The starting design is an 87-residue helical minibinder that lies across the strands and neighbouring helices of its target, a bacterial addiction module toxin of the RelE/StbE family. All structures and outcomes here come from comparing computer predictions, not from measurements.

Target sequence: MRIIAKKTLREFWEIHADCEEQLKAWYRETEKSNFQSINQLKESYPSASILKENRIFYNIKGNTYRLIVKFNFEFQIGWIRFIGTHSEYDKINANEI

Starting binder sequence: SKDKKLLKKLKKLQKKLLKELKKAKSVEEFVDIMDKSSFFAEASVILHALNKKSKKIFFKKMRKFYDKLDKIYNAIGDDPDVDKYFQ

This is the structural model for those sequences.
Amino acid sequence: MRIIAKKTLREFWEIHADCEEQLKAWYRETEKSNFQSINQLKESYPSASILKENRIFYNIKGNTYRLIVKFNFEFQIGWIRFIGTHSEYDKINANEI
Amino acid sequence: SKDKKLLKKLKKLQKKLLKELKKAKSVEEFVDIMDKSSFFAEASVILHALNKKSKKIFFKKMRKFYDKLDKIYNAIGDDPDVDKYFQ
Repeated sequence: MRIIAKKTLREFWEIHADCEEQLKAWYRETEKSNFQSINQLKESYPSASILKENRIFYNIKGNTYRLIVKFNFEFQIGWIRFIGTHSEYDKINANEI
Repeated sequence: SKDKKLLKKLKKLQKKLLKELKKAKSVEEFVDIMDKSSFFAEASVILHALNKKSKKIFFKKMRKFYDKLDKIYNAIGDDPDVDKYFQ
């Protein structure tokens, strides 16, 4: 599955170094995957939350950081819509970003 | 043939979207262009109209297109080789 974009993750962990290893692991696992649906994805990431319009919410480094990805399963591509701290997440509309 | 015309249409759609994306000055603009684009809806119509052999060609063209998307996105902000950080 193609994830756009690596640059977004790199820029974030350059500021928040403590999430680098978990973001890299998440990226590698997700890129290698062939998830055909949100349900298959949630089997691999049981703590992930399902949002509207094929958006998935992930917790990174416990509850410290939050990642939102919008997936197109037919074309096997995911778009990183948000990566930030808990307080930054509270300021956005996760279903519209 | 019908399939040859459809694959040419896919290439035209890819080129059109890539031209727009190359103008993006920020990640936010890139994402906005992708969100407003009908590309994936039109590509889906093409895919379902193709025979099995032409679907293989379709997916080969899509993989090359995704490589170009990655390159354009990674070039935003003057770091064109972000892949080295994921080795």

The binder's F40, A43, S44, F58 and M62 gather around target F75, while its M34 and F40 rest against target W79. Binder Y66, D67 and D70 meet target R2. Further along, the binder's stretch from Y73 to F86 follows a largely helical target surface that includes K6, K7, R10 and W13. Each mutant is made from and compared with the baseline, the best design so far.

## Mutant 1: F40I

F40I is predicted to bind far worse. In the baseline, this helix 3 phenylalanine lies against target F75 and W79. With isoleucine, the binder cannot be placed reliably on the target. A shorter, branched side chain probably cannot span the two aromatic rings.

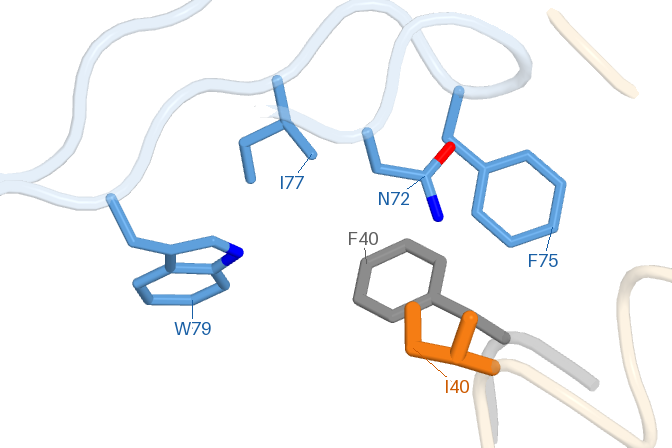
F40I beside target N72, F75, I77 and W79, with the old side chain in gray, the new one in orange and target residues in blue. Each close-up shows one of several predicted models, with close polar atoms joined by dashes; the text goes by what most predictions agree on, which may be fewer bonds.

## Mutant 2: D67E

D67E makes a poorer predicted binder. The aspartate on helix 4 forms a salt bridge with target R2, whereas glutamate finds no lasting partner. Elsewhere, binder V31 and D35 gain contacts with target R81 and K70, without making up the difference. The charge is unchanged, so side-chain length seems to matter.

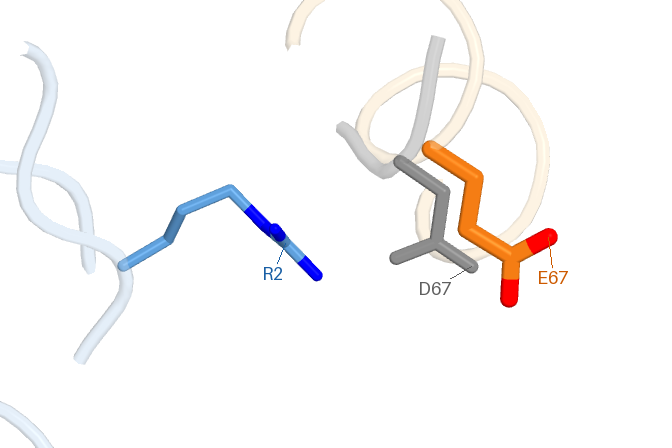
D67E with target R2.

## Mutant 3: F40T

With F40T, the design is predicted to bind worse. Threonine still touches target F75 but no longer reaches W79, and binder S44 and Y66 lose their own contacts with F75. The phenylalanine may therefore help seat the surrounding interface.

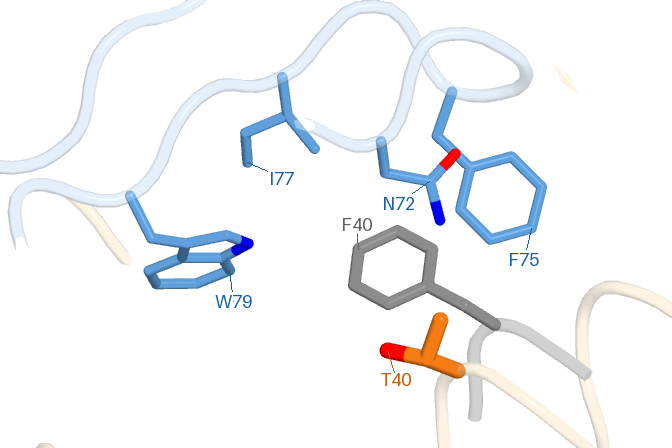
F40T near target N72, F75, I77 and W79.

## Mutant 4: F40A

F40A is a much poorer predicted binder. Alanine removes the ring that meets target F75 and W79, and no dependable binding arrangement emerges. Isoleucine, threonine and alanine all lack a broad aromatic face, a plausible common cause of their losses. The contacts do not explain why threonine suffers least.

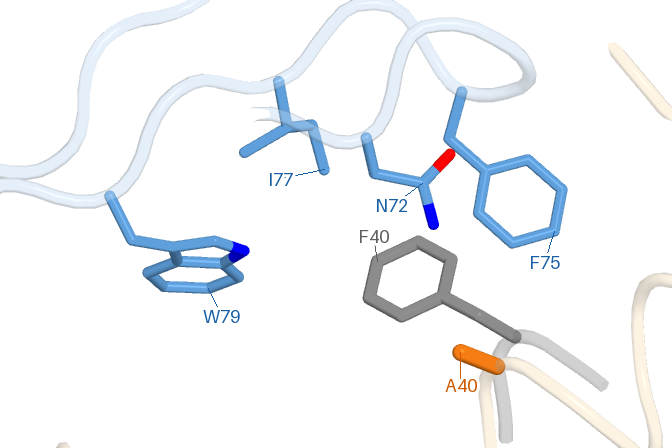
F40A near target N72, F75, I77 and W79.

## Mutant 5: D67S

The D67S mutant is predicted to bind worse. Serine hydrogen-bonds to target R2 but cannot form a salt bridge, and several contacts shift elsewhere. Read alongside D67E, this suggests that the arginine is best met by a negative charge at aspartate's reach. The starting design remains the baseline.

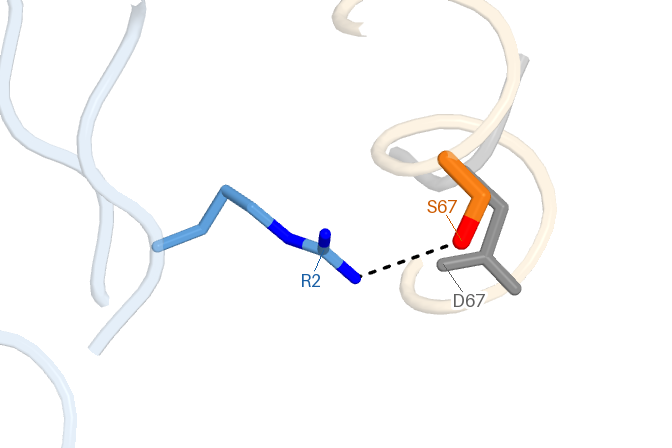
D67S with target R2.

## Mutant 6: V27P

V27P is predicted to bind better and becomes the baseline. Neither residue holds a steady contact with the target in this comparison. However, binder V31 now leans on target R81, binder D35 pairs with target K70, and binder F40 reaches target I77, while binder F86 loses target L9.

Proline restricts the backbone and often suits the beginning of a helix, so it may help position helix 2. The V31 and D35 contacts also appear in both D67 mutants, so they alone do not ensure a gain.

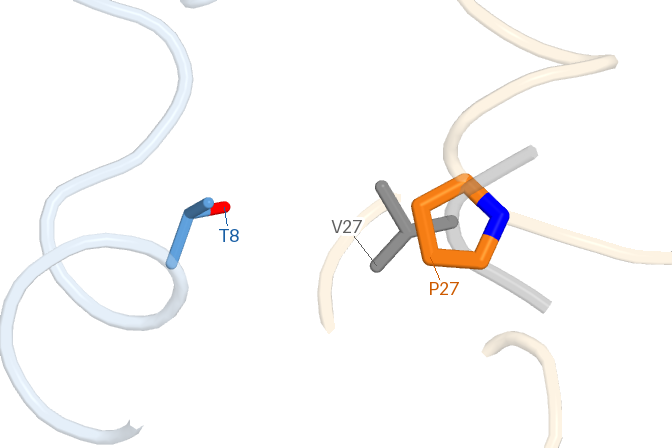
V27P near target T8.

## Mutant 7: A43W and D78E

Together, A43W and D78E are predicted to bind far worse. In the baseline, binder A43 sits against target F75, and binder D78, in a loop, pairs with target K7 near the like-charged E11. The mutant has no trustworthy placement. Tryptophan plausibly overcrowds the space around target F75, but its effect cannot be separated from that of the longer acid.

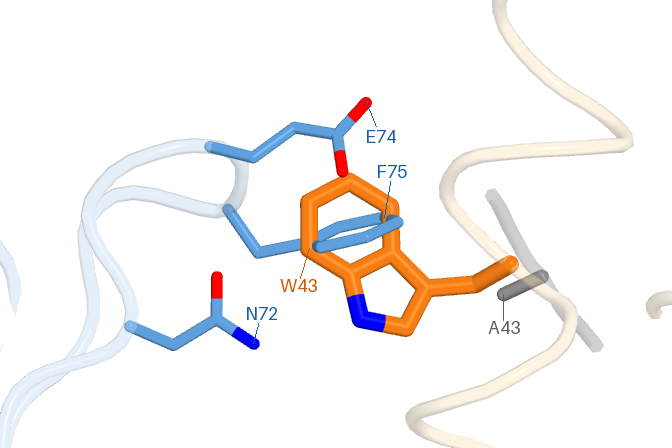
A43W laid onto the earlier design's pose, with target N72, E74 and F75.

## Mutant 8: Y73V

Y73V yields a better predicted binder and joins V27P in the baseline. The helix 4 tyrosine contacts target I4 and A5 and hydrogen-bonds to T8. Valine gives up that bond and keeps the nonpolar packing. A compact side chain may fit this patch more easily, and a hydrogen bond can be worth little when water offers an alternative.

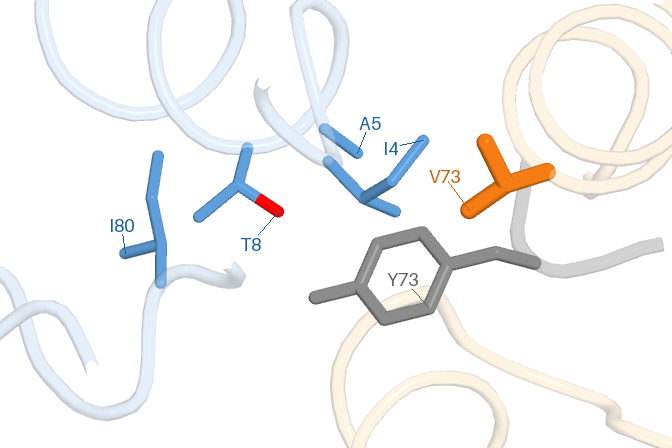
Y73V among target I4, A5, T8 and I80.

## Mutant 9: F86I

F86I leaves predicted binding about the same and is not kept. The helix 5 phenylalanine nestles among target K6, L9, W13 and Y27, while isoleucine holds none of these contacts. Why that costs so little is unclear, and it cautions against judging a residue's importance by its contacts alone.

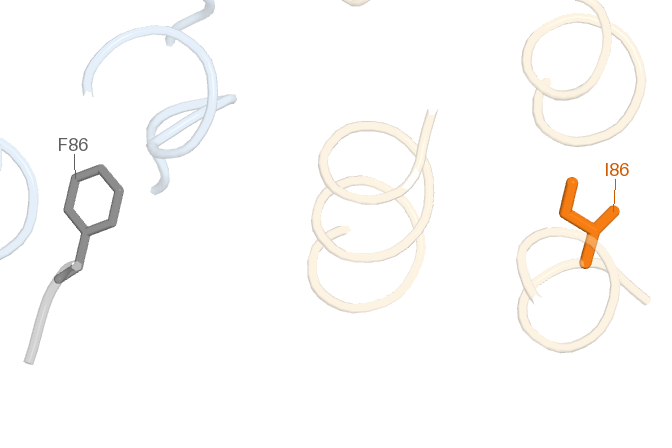
F86I with the old binder laid onto the new pose and no target residue close enough to draw.

## Mutant 10: E28D and Y85E

The combination of E28D and Y85E is predicted to bind about as well as the baseline, which stays in place. On helix 2, E28 only grazes target T8, and aspartate makes no stable contact. On helix 5, E85 preserves tyrosine's packing against target R10 and its backbone hydrogen bond to target K24, and adds a salt bridge to R10. Meanwhile, binder D35 loses its packing with target K70 and its salt bridge to R81. These gains and losses may cancel.

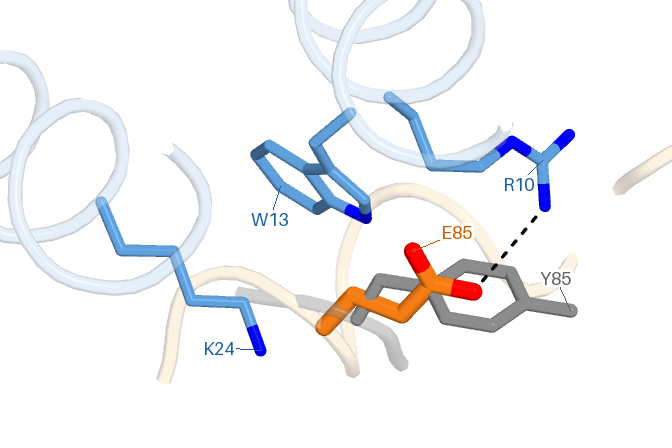
Y85E with target R10, W13 and K24.

## Mutant 11: P27I and D70N

P27I with D70N gives a poorer predicted binder. In the current baseline, P27 touches target K7, as does the new isoleucine. On helix 4, the neutral asparagine loses D70's salt bridge to target R2 and merely brushes R2 and I4. The missing charge is a likely cause, although removing the helpful proline could also contribute.

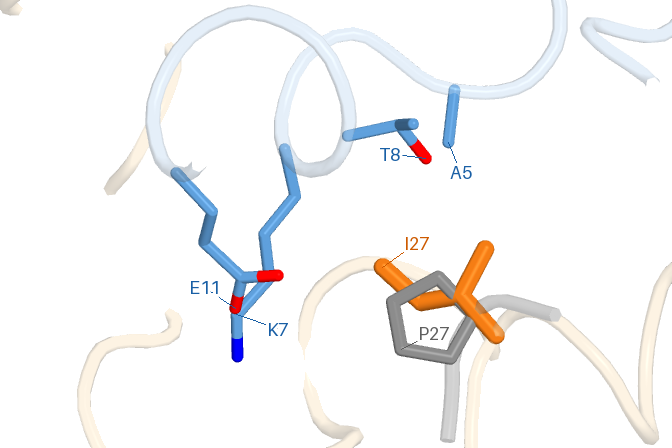
P27I near target A5, K7, T8 and E11.

## Mutant 12: F59K

Predicted binding is essentially unchanged by F59K, so the baseline stands. Neither phenylalanine nor lysine engages the target consistently from this helix 4 position, which probably explains why such different chemistry is tolerated.

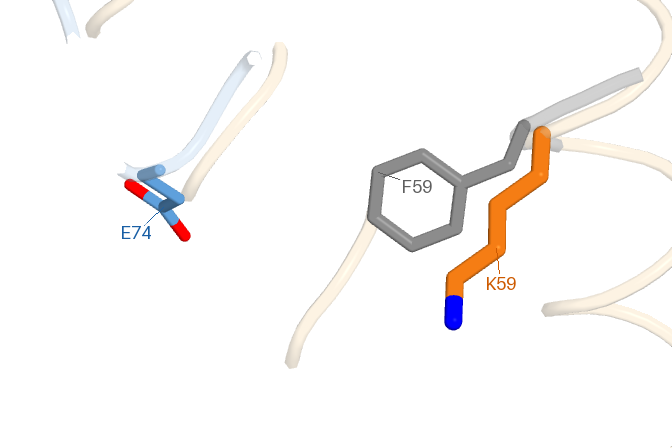
F59K near target E74.

## Mutant 13: D78G and Y85D

With D78G and Y85D, the design is predicted to bind better, and both mutations enter the baseline. Loop position 78 now has no regular target partner with either residue. D85 trades tyrosine's packing against target R10 for a salt bridge, touches target W13 and retains the backbone hydrogen bond to target K24. Binder D35 loses its salt bridge to target R81.

A short acid appears to suit the site beside the arginine. However, glutamate makes the same pairing in mutant 10 without a net gain, and glycine may ease the loop's geometry, so neither mutation can take sole credit.

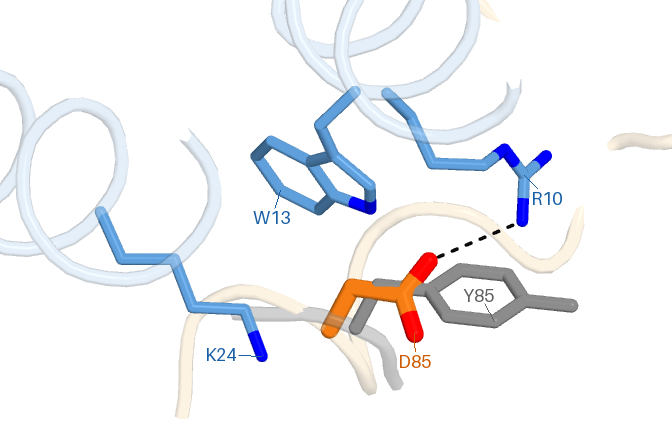
Y85D with target R10, W13 and K24.

## Mutant 14: S44I and F86Y

S44I plus F86Y produces a much poorer predicted binder. On helix 3, isoleucine lies against target E74 and F75 but lacks serine's hydrogen bond to E74. Y86 keeps only target K6 among phenylalanine's partners. Binder L47, V73 and N74 also lose contacts, suggesting a wider disturbance. Because F86I sheds its contacts at little cost, S44I is the stronger suspect, though tyrosine's hydroxyl could cause its own trouble.

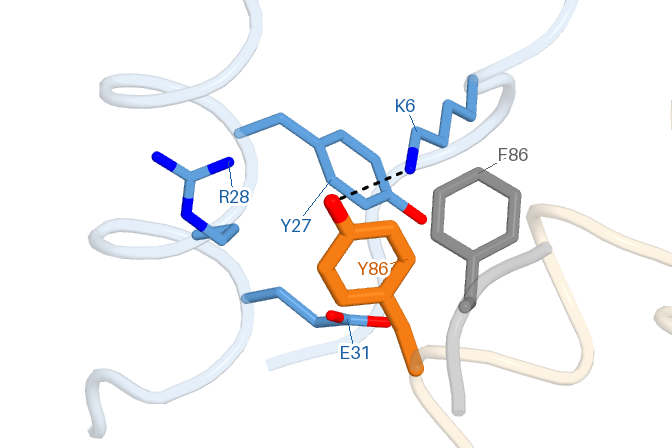
F86Y with the old binder laid onto the new pose, beside target K6, Y27, R28 and E31.

## Mutant 15: D70Q and D85Y

The mutant carrying D70Q and D85Y is predicted to bind far worse. Glutamine loses the salt bridge to target R2 and only skims the nearby surface. The restored tyrosine rests on target R10, without aspartate's salt bridge or its contacts to target W13 and K24. Removing acidic partners from both arginines probably drives the decline, though each mutation's share is unknown.

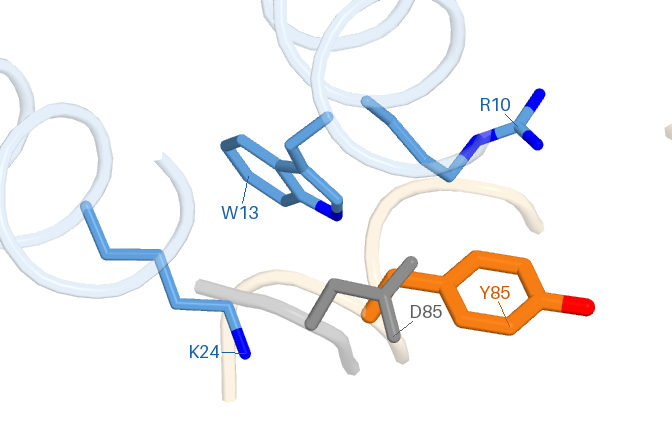
D85Y with target R10, W13 and K24.

## Mutant 16: F59Y

F59Y is a comparable predicted binder and is not carried forward. Phenylalanine makes at most a glancing contact with target E74, and tyrosine makes no persistent one. As with F59K, this points to a position on the margin of the interface.

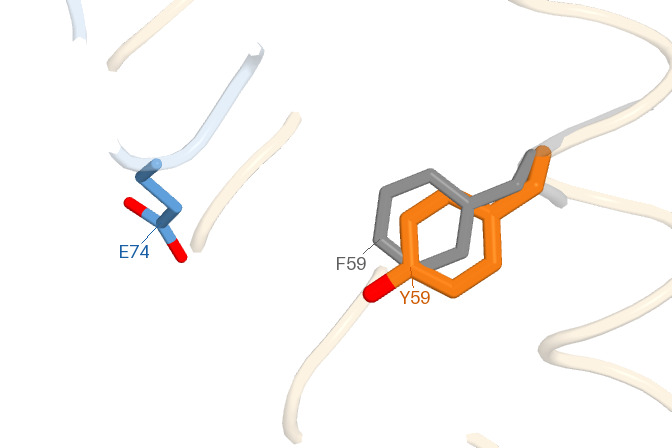
F59Y near target E74.

## The final design and its target

The best design overall is mutant 13, which carries V27P, Y73V, D78G and Y85D. It is predicted to bind far better than the start, with a confidently modelled interface.

Final binder sequence: SKDKKLLKKLKKLQKKLLKELKKAKSPEEFVDIMDKSSFFAEASVILHALNKKSKKIFFKKMRKFYDKLDKIVNAIGGDPDVDKDFQ

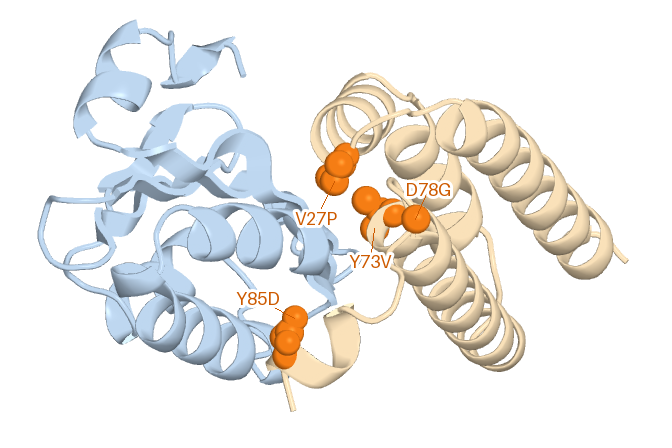
The whole final complex, with the target in pale blue, the binder in pale orange and side chains that differ from the start as orange spheres.

The predictions favor a close-fitting nonpolar patch flanked by well-placed acids. At binder position 40, they prefer an aromatic ring spanning target F75, I77 and W79. Binder M34, F58, M62 and Y66 add packing around it, although they are not varied here. Target R2 calls for aspartate at binder position 67 and probably at 70. Compact, nonpolar V73 suits target I4 and A5, and proline is preferred at binder position 27. Binder D85, facing target R10, is favored together with G78 in the loop.

Binder position 59 is tolerant, and position 86 accepts isoleucine. The predictions argue against shrinking F40 and against lengthening or neutralizing D67. On the less certain evidence of paired mutations, they also disfavor a neutral amide at binder position 70, a bulky residue at 43, and a branched nonpolar side chain in place of the small, hydrogen-bonding S44.